A nanobody on the cell-division protein ZapA, one replacement at a time

The target was ZapA from a Hyphomicrobiaceae bacterium, possibly a single domain of it: MIFRSMGQVSVTLNSRSYRLACEDGEEARLVELATHVKERVDALTTEFGQVGDERLLLMAALLIADELWDTREALEVQIEEATEMLRQLTEPDAPASEDDKSSGEAAKTA
The binder was a nanobody, a single antibody domain, which began as: DVQLQASGGGSVQAGGSLRLSCVASQNIFNALSVGWYRQVPGSQRERVALIYIILLDFAGSVEGRFTISRDNAKNSIYLQMNNLKPEDSAVYYCRAGYDSDYWGQGTQVTVSS

Modelled complex:
């Protein structure tokens, strides 16, 4: 008895076809991910020429990793900003910053 | 529309050095690709050096002798050519890839033995 309980997707990268298995219901996501990789490989082929499938895939992976690193860094900045904003709304006055400065600075705010 | 102005070519003896410059009329930071190509009469234009996003590449015949850089503040792309050989003689074109590709007018490099 042979079970076919998984999905399959065909992906073409640089004129070579690959058949990939996935969990049932993941076919559309796998196609989307493969399309993203294919777009990088196609752009690299245009810029660098046919430098070999392994090299093109490595270069595409490095560019995707670079995007991931940039996205992680941007997210960390936004989390820090949101965390500080939430701290200000729930504990808006760290006592040291308000008490120590207000006596010396109040005159210029008027 | 982007304009690229190449300069720095000339005649030099084998073993010498030249630095090519290419000034863009628009912000070079927005170009995904910048590079230098060369062409000898009767041949196809060949890639010499390329920066694409974070990736660099050089033609095998110039690796270790040439370096490429860009200066966003001066909107400029440079090719430093060291240890020049007679086979490096060509017209050198700079290229910048924005939404479209733009090419400089070329600068002649002549290396005598």
């Amino acid at each position: 008895m042979i079970f076919r309980s998984m999905g399959q997707v065909s992906v073409t990268l640089n004129s070579r076809s690959y058949r990939l298995a996935c969990e049932d219901g993941e076919e559309a996501r796998l196609v989307e991910l493969a399309t993203h990789v294919k777009e990088r490989v196609d752009a690299l082929t245009t810029e660098f020429g046919q430098v070999g499938d392994e090299r093109l895939l490595l270069m595409a992976a490095l560019l995707i990793a670079d995007e991931l690193w940039d996205t992680r860094e941007a997210l960390e900045v936004q989390i820090e900003e949101a965390t500080e904003m939430l701290r200000q709304l729930t504990e808006p006055d760290a006592p040291a910053s308000e008490d120590d400065k207000s006596s010396g600075e109040a005159a210029k705010t008027a | 529309d982007v304009q690229l102005q190449a300069s720095g070519g000339g005649s030099v003896q084998a073993g010498g050095s030249l630095r090519l410059s290419c000034v863009a009329s628009q912000n070079i930071f927005n170009a995904l690709s910048v590079g230098w190509y060369r062409q000898v009469p009767g041949s196809q234009r060949e890639r010499v050096a390329l920066i694409y996003i974070i990736l660099l590449d050089f033609a095998g015949s110039v690796e270790g002798r040439f370096t490429i850089s860009r200066d966003n503040a001066k909107n400029s792309i440079y090719l430093q050519m060291n240890n020049l050989k007679p086979e490096d003689s060509a017209v050198y074109y700079c290229r910048a890839g924005y939404d479209s590709d733009y090419w400089g007018q070329g600068t002649q490099v002549t290396v005598s033995s």

Residues were numbered sequentially along each chain, so the nanobody numbers follow no antibody scheme. ZapA is a bacterial protein that helps organize the cell-division machinery.

The site on the target was built mostly from helices, with a short loop between them. One helical stretch supplied A43, L44, T45, T46, E47 and F48; the loop supplied G49 and V51; a second helical stretch supplied R55, M59, L62, L63 and D66. Much of this surface was greasy, notably L44, F48, M59, L62 and L63, but it also carried the acids E47 and D66 and the base R55. A good partner therefore had to offer both oily and charged side chains.

The starting nanobody met this surface mainly through its second loop, CDR2. There Y52 lay against the target's L44, E47, F48 and L63, while L55 covered M59 and L63. L50 touched E47 and F48, I53 touched L63, I54 touched D66 and D57 touched F48. From the framework, R47 contacted F48 and hydrogen-bonded to the backbone of E47 and F48. From the third loop, CDR3, R95 formed a salt bridge with E47.

The structures and the effects on binding are alike computed: presumably reasonable guesses from a structure prediction model, not laboratory results. Each mutant below was compared with the incumbent, the best design up to that point.

The first mutant carried Y52F in CDR2. In the starting design, Y52 rested on the target's L44, E47, F48 and L63. Phenylalanine keeps the aromatic ring but loses the hydroxyl. The replacement was predicted to weaken binding greatly, and the starting design remained the incumbent. The model gave no placement reliable enough for reading new contacts. The likely culprit was the lost polar group, since little else changed, although the contacts listed for Y52 did not show what the hydroxyl was doing.

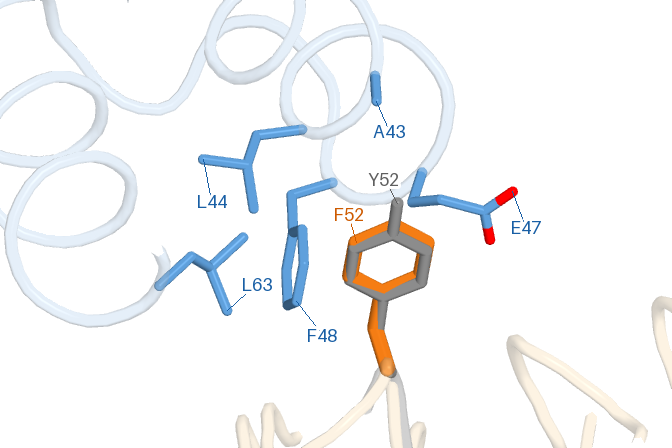
Y52F close-up, with the old side chain in gray, the new one in orange and the target's A43, L44, E47, F48 and L63 in blue. Each close-up shows one of several predicted models, with close polar atoms joined by dashes; some don't hold up in repeat predictions, and the text doesn't count them.

Next came D57N, also in CDR2, where D57 had leaned on the target's F48. Asparagine is nearly the same size as aspartate but has no negative charge. This mutant was expected to reduce affinity, and the incumbent stayed. Again the modelled pose was too uncertain to yield contacts. Loss of charge was the obvious chemical difference, but the old contact with F48 did not explain why it should matter.

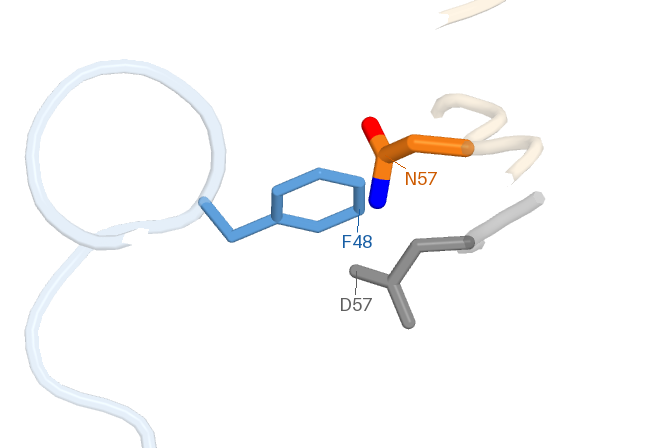
D57N close-up, with the target's F48.

The third mutant combined L32I in CDR1 with L50V and I54L in CDR2. L32 had no steady contact with the target, L50 had touched E47 and F48, and I54 had touched D66. The modelled interface deteriorated badly, so the incumbent was kept. No trustworthy pose emerged. All three replacements swapped one oily side chain for another, so a subtle mismatch in shape was possible, but the trio could not be untangled.

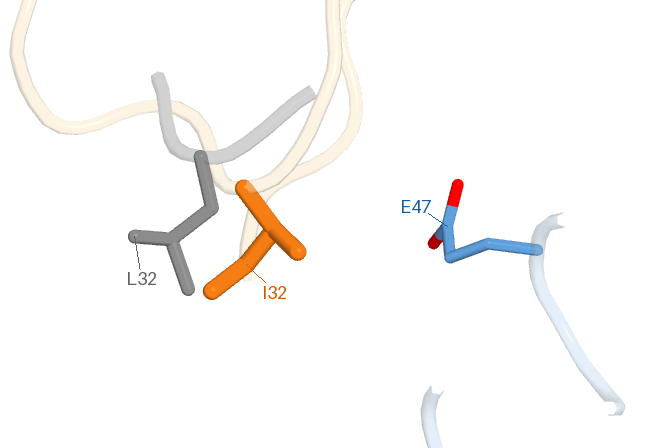
L32I close-up, with the variant laid onto the incumbent's pose and the target's E47 shown.

I53K followed, placing a positively charged side chain in CDR2 where I53 had covered the target's L63. Predicted binding was essentially unchanged, and the incumbent was retained. K53 still lay against L63, presumably through the oily part of its long chain, but its charge now sat near the target's R40, also positive. That repulsion may have cancelled any benefit.

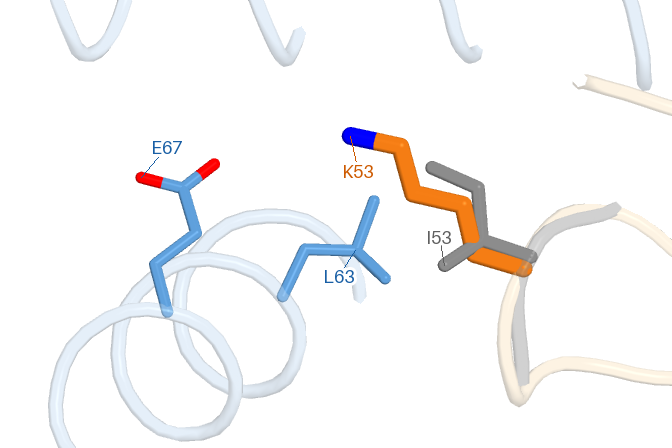
I53K close-up, with the target's L63 and E67.

Another mutant of the starting design joined L50V and L56A in CDR2 with G97R in CDR3. L50 had touched the target's E47 and F48, whereas neither L56 nor G97 had made steady contact. This combination was predicted to strengthen binding, and it became the new incumbent. V50 kept F48 but gave up E47, A56 only grazed F48, and R97 formed a salt bridge with E47. Elsewhere, S33 gained a hydrogen bond to E47, while D57 gained a salt bridge with R55 and contact with M59. The pairing of opposite charges at R97 and E47 was a plausible contributor, but the three replacements were not tested separately.

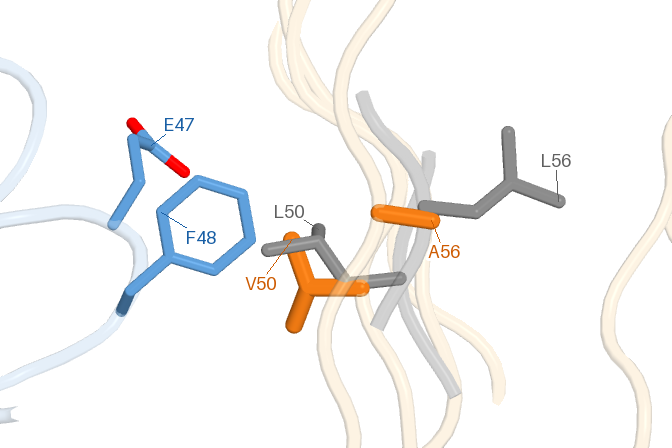
L50V and L56A close-up, with the target's E47 and F48.

On this new background, I53K was tried again. I53 still covered the target's L63. This time the replacement was expected to enhance affinity, and the mutant carrying it became the incumbent. K53 lay against L63 as before, but the close approach to R40 was no longer seen. Relief from that like-charge repulsion could explain why the same lysine now helped.

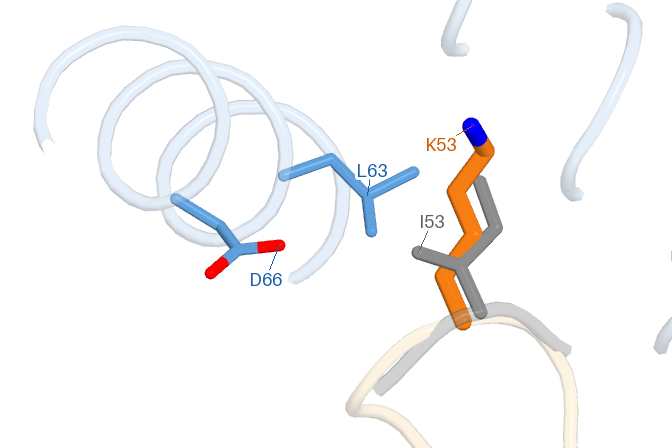
I53K close-up in the newer background, with the target's L63 and D66.

The following mutant combined S33K in CDR1 with Y52W and I54L in CDR2. S33 had hydrogen-bonded to the target's E47, Y52 had spread over A43, L44, E47, F48 and L63, and I54 had touched D66. Predicted binding was impaired severely, leaving the incumbent in place. The model could not settle on a dependable pose. Tryptophan is bulkier than tyrosine and lacks its hydroxyl, which may have hurt, but the other two replacements could have contributed as well.

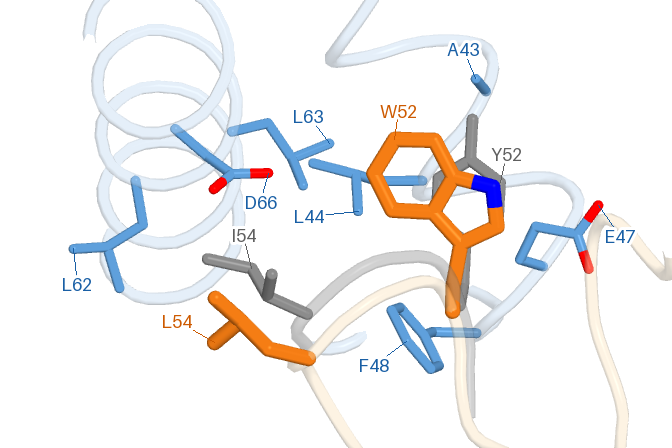
Y52W and I54L close-up, with the variant laid onto the incumbent's pose and the target's A43, L44, E47, F48, L62, L63 and D66 shown.

D101V then exchanged an acid in CDR3 for a small oily residue. D101 had no steady contact with the target. The prediction showed about the same binding as before, and the incumbent was not replaced. V101 made no steady contact either, so the likeliest reading was that this position lay outside the working interface.

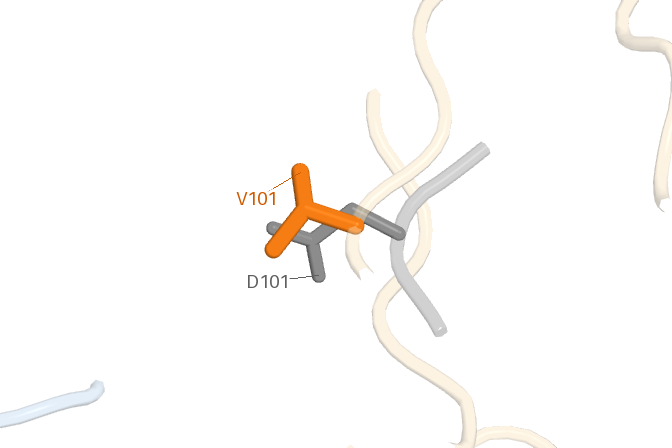
D101V close-up, with no target residue near enough to be drawn.

D57N now returned on the improved background. Here D57 touched the target's F48 and M59 and formed a salt bridge with R55. The modelled interface improved, and the mutant became the incumbent. Yet N57 kept only F48, and R47 lost its hydrogen bond to the backbone of F48. On paper the contacts had thinned, so they did not explain the gain. Nor did they explain why the same replacement had been unfavorable in the starting design; the surroundings evidently mattered.

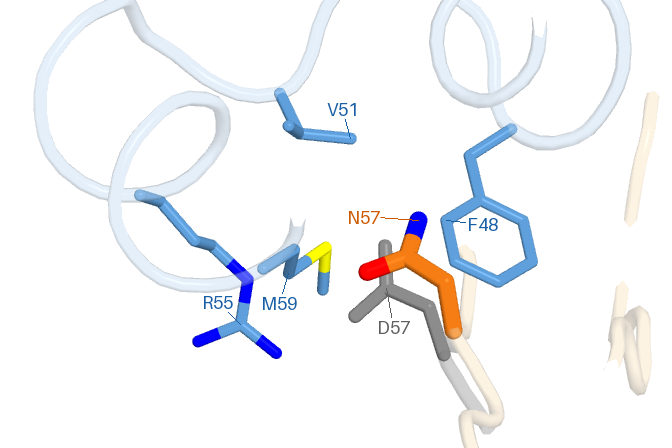
D57N close-up in the newer background, with the target's F48, V51, R55 and M59.

Attention moved to L55 in CDR2, which covered the target's F48, M59 and L63. The replacement was L55I, equal in size and oiliness but branched closer to the backbone. It was predicted to weaken binding, and the incumbent held. I55 touched the same three residues, so the contact list was silent on the cause. The different branching may have made for a poorer fit.

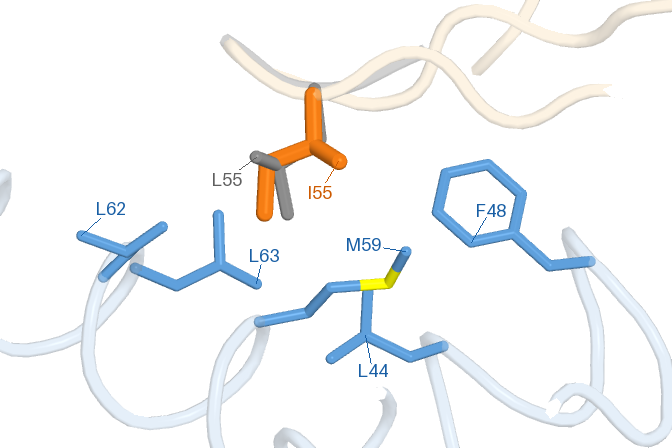
L55I close-up, with the target's L44, F48, M59, L62 and L63.

L55F put a larger, aromatic side chain in the same place, again replacing contacts with F48, M59 and L63. Affinity was expected to fall sharply, and the incumbent was unchanged. F55 actually touched more of the target, adding L44 and L62, but the whole pose shifted and R47 lost its hydrogen bond to the backbone of T46. The extra bulk probably forced this rearrangement.

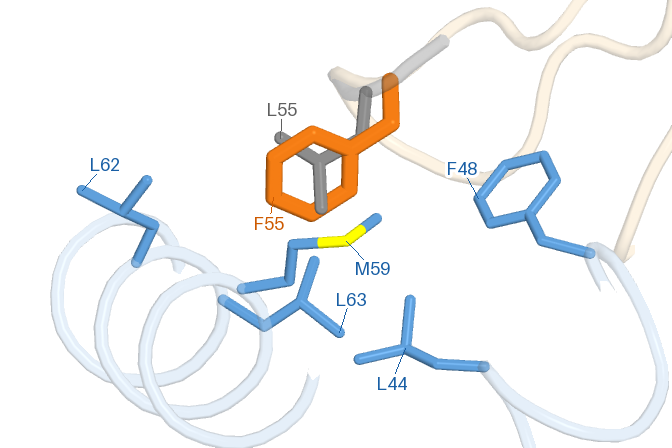
L55F close-up, with the target's L44, F48, M59, L62 and L63.

L55W went larger still at this position, where leucine had covered F48, M59 and L63. The modelled interface deteriorated greatly, and the incumbent remained. No pose was firm enough to read. Excess size was again the simplest explanation, in keeping with the phenylalanine mutant.

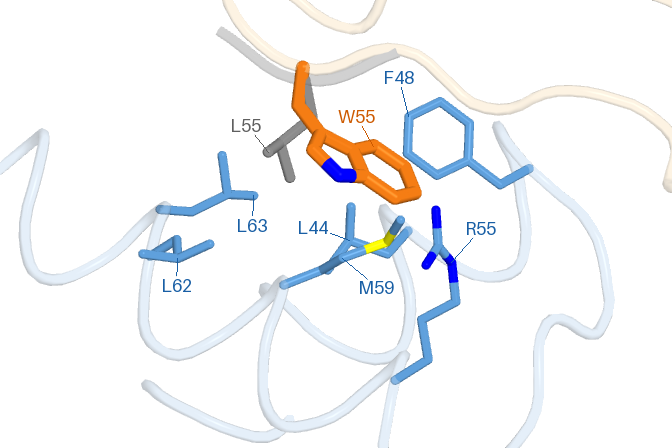
L55W close-up, with the variant laid onto the incumbent's pose and the target's L44, F48, R55, M59, L62 and L63 shown.

The next mutant returned to Y52, which in the incumbent lay against the target's A43, L44, E47 and F48. Y52K replaced the aromatic ring with a flexible, positively charged chain. Binding was predicted to be impaired severely, and the incumbent stayed. The new side chain could not be placed with confidence. Despite the nearby acid E47, a lysine probably could not replace the ring's broad contact with oily neighbors.

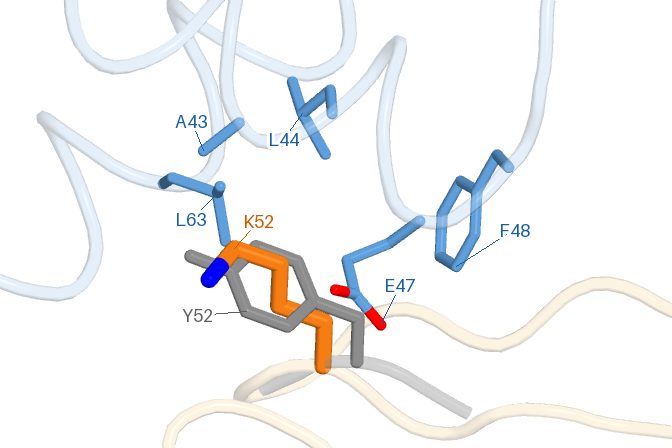
Y52K close-up, with the target's A43, L44, E47, F48 and L63.

Y52G removed the side chain altogether, and with it the means of covering A43, L44, E47 and F48. A large loss of affinity was expected, so the incumbent was kept. No reliable pose was found. Glycine had nothing to fill the space that the ring had occupied, which is probably reason enough.

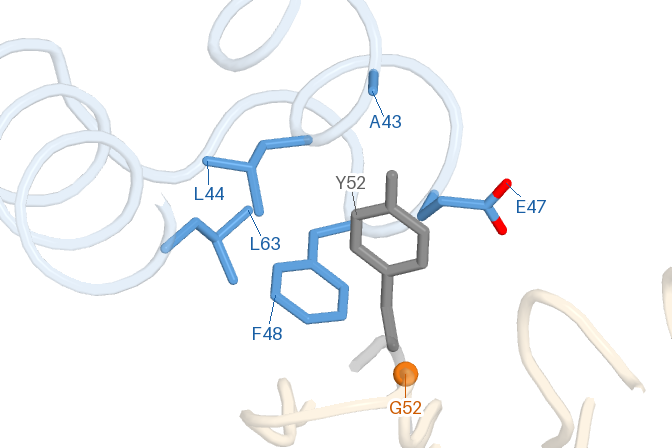
Y52G close-up, with the variant laid onto the incumbent's pose and the target's A43, L44, E47, F48 and L63 shown.

Y52R offered a long, positively charged side chain in place of the tyrosine that touched A43, L44, E47 and F48. It too was predicted to weaken binding greatly, and the incumbent stood. The pose was once more unreliable. As with lysine, a charge near E47 apparently did not make up for the missing aromatic ring.

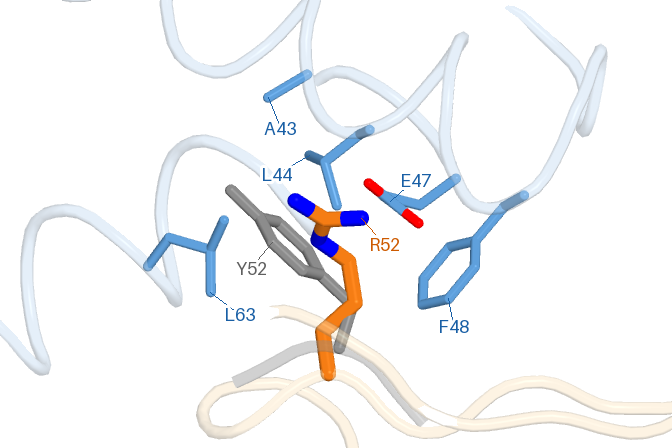
Y52R close-up, with the variant laid onto the incumbent's pose and the target's A43, L44, E47, F48 and L63 shown.

Another mutant joined V50L and Y52G in CDR2 with R97I in CDR3. V50 had touched the target's F48, Y52 had covered A43, L44, E47 and F48, and R97 had held a salt bridge with E47. The modelled interface deteriorated greatly, and the incumbent was retained. No contacts could be read with confidence. Y52G alone had already been predicted to do similar harm, so the shares of V50L and R97I stayed unknown.

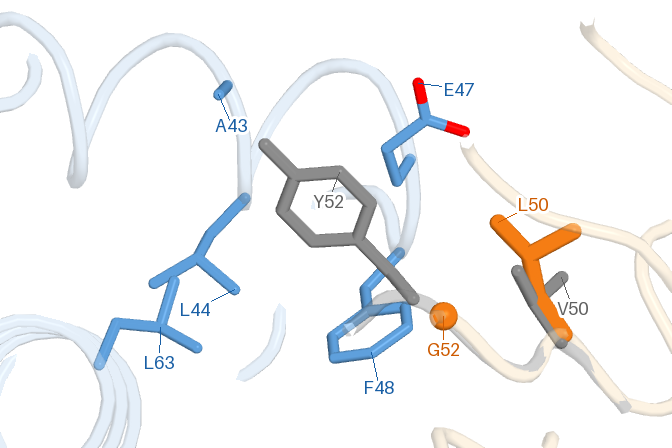
Y52G and V50L close-up, with the variant laid onto the incumbent's pose and the target's A43, L44, E47, F48 and L63 shown.

The best design overall was therefore the mutant that brought in the second D57N, carrying L50V, I53K, L56A, D57N and G97R together: DVQLQASGGGSVQAGGSLRLSCVASQNIFNALSVGWYRQVPGSQRERVAVIYKILANFAGSVEGRFTISRDNAKNSIYLQMNNLKPEDSAVYYCRARYDSDYWGQGTQVTVSS

It was predicted to bind far more strongly than the starting design, though confidence in its modelled interface was only moderate.

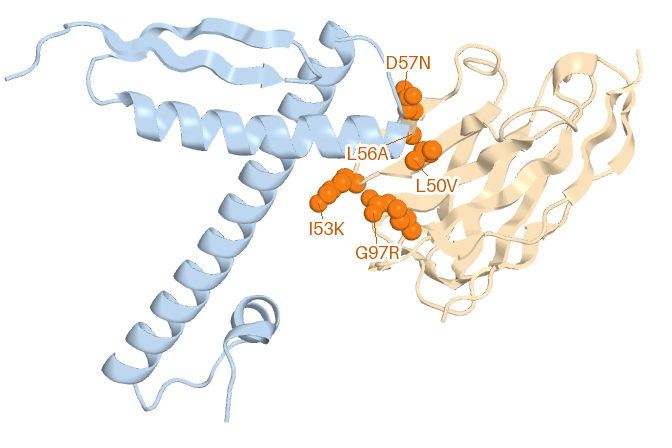
The whole final complex, with the target in pale blue, the binder in pale orange and the side chains that differ from the start as orange spheres.

What does this target want from a binder? The predictions favor an aromatic ring with a hydroxyl at position 52, set against A43, L44, E47 and F48. Every replacement tried there, alone or in company, was predicted to be much worse, so Y52 is best left alone. At position 55 they favor leucine over F48, M59 and L63: isoleucine was predicted to be worse, and the bulky aromatics worse still. More contacts did not guarantee a better interface.

Around the acidic E47, the favored design gathers positive and polar side chains. R95 and R97 form salt bridges with it, S33 hydrogen-bonds to it, and R47 hydrogen-bonds to the backbone of T46 and E47. The value of R97 by itself remains unproven, because it arrived with V50 and A56.

At position 53, a long chain that can cover L63 suits the site, and lysine is favored provided that its charge stays clear of R40. At position 57, asparagine is favored only in the improved background, a reminder to retest a replacement when its surroundings change. Small V50 against F48 and I54 against D66 belong to the best design, but neither position was tested alone. Position 101 seems to matter little. Above all, the predictions advise against disturbing Y52 or crowding L55.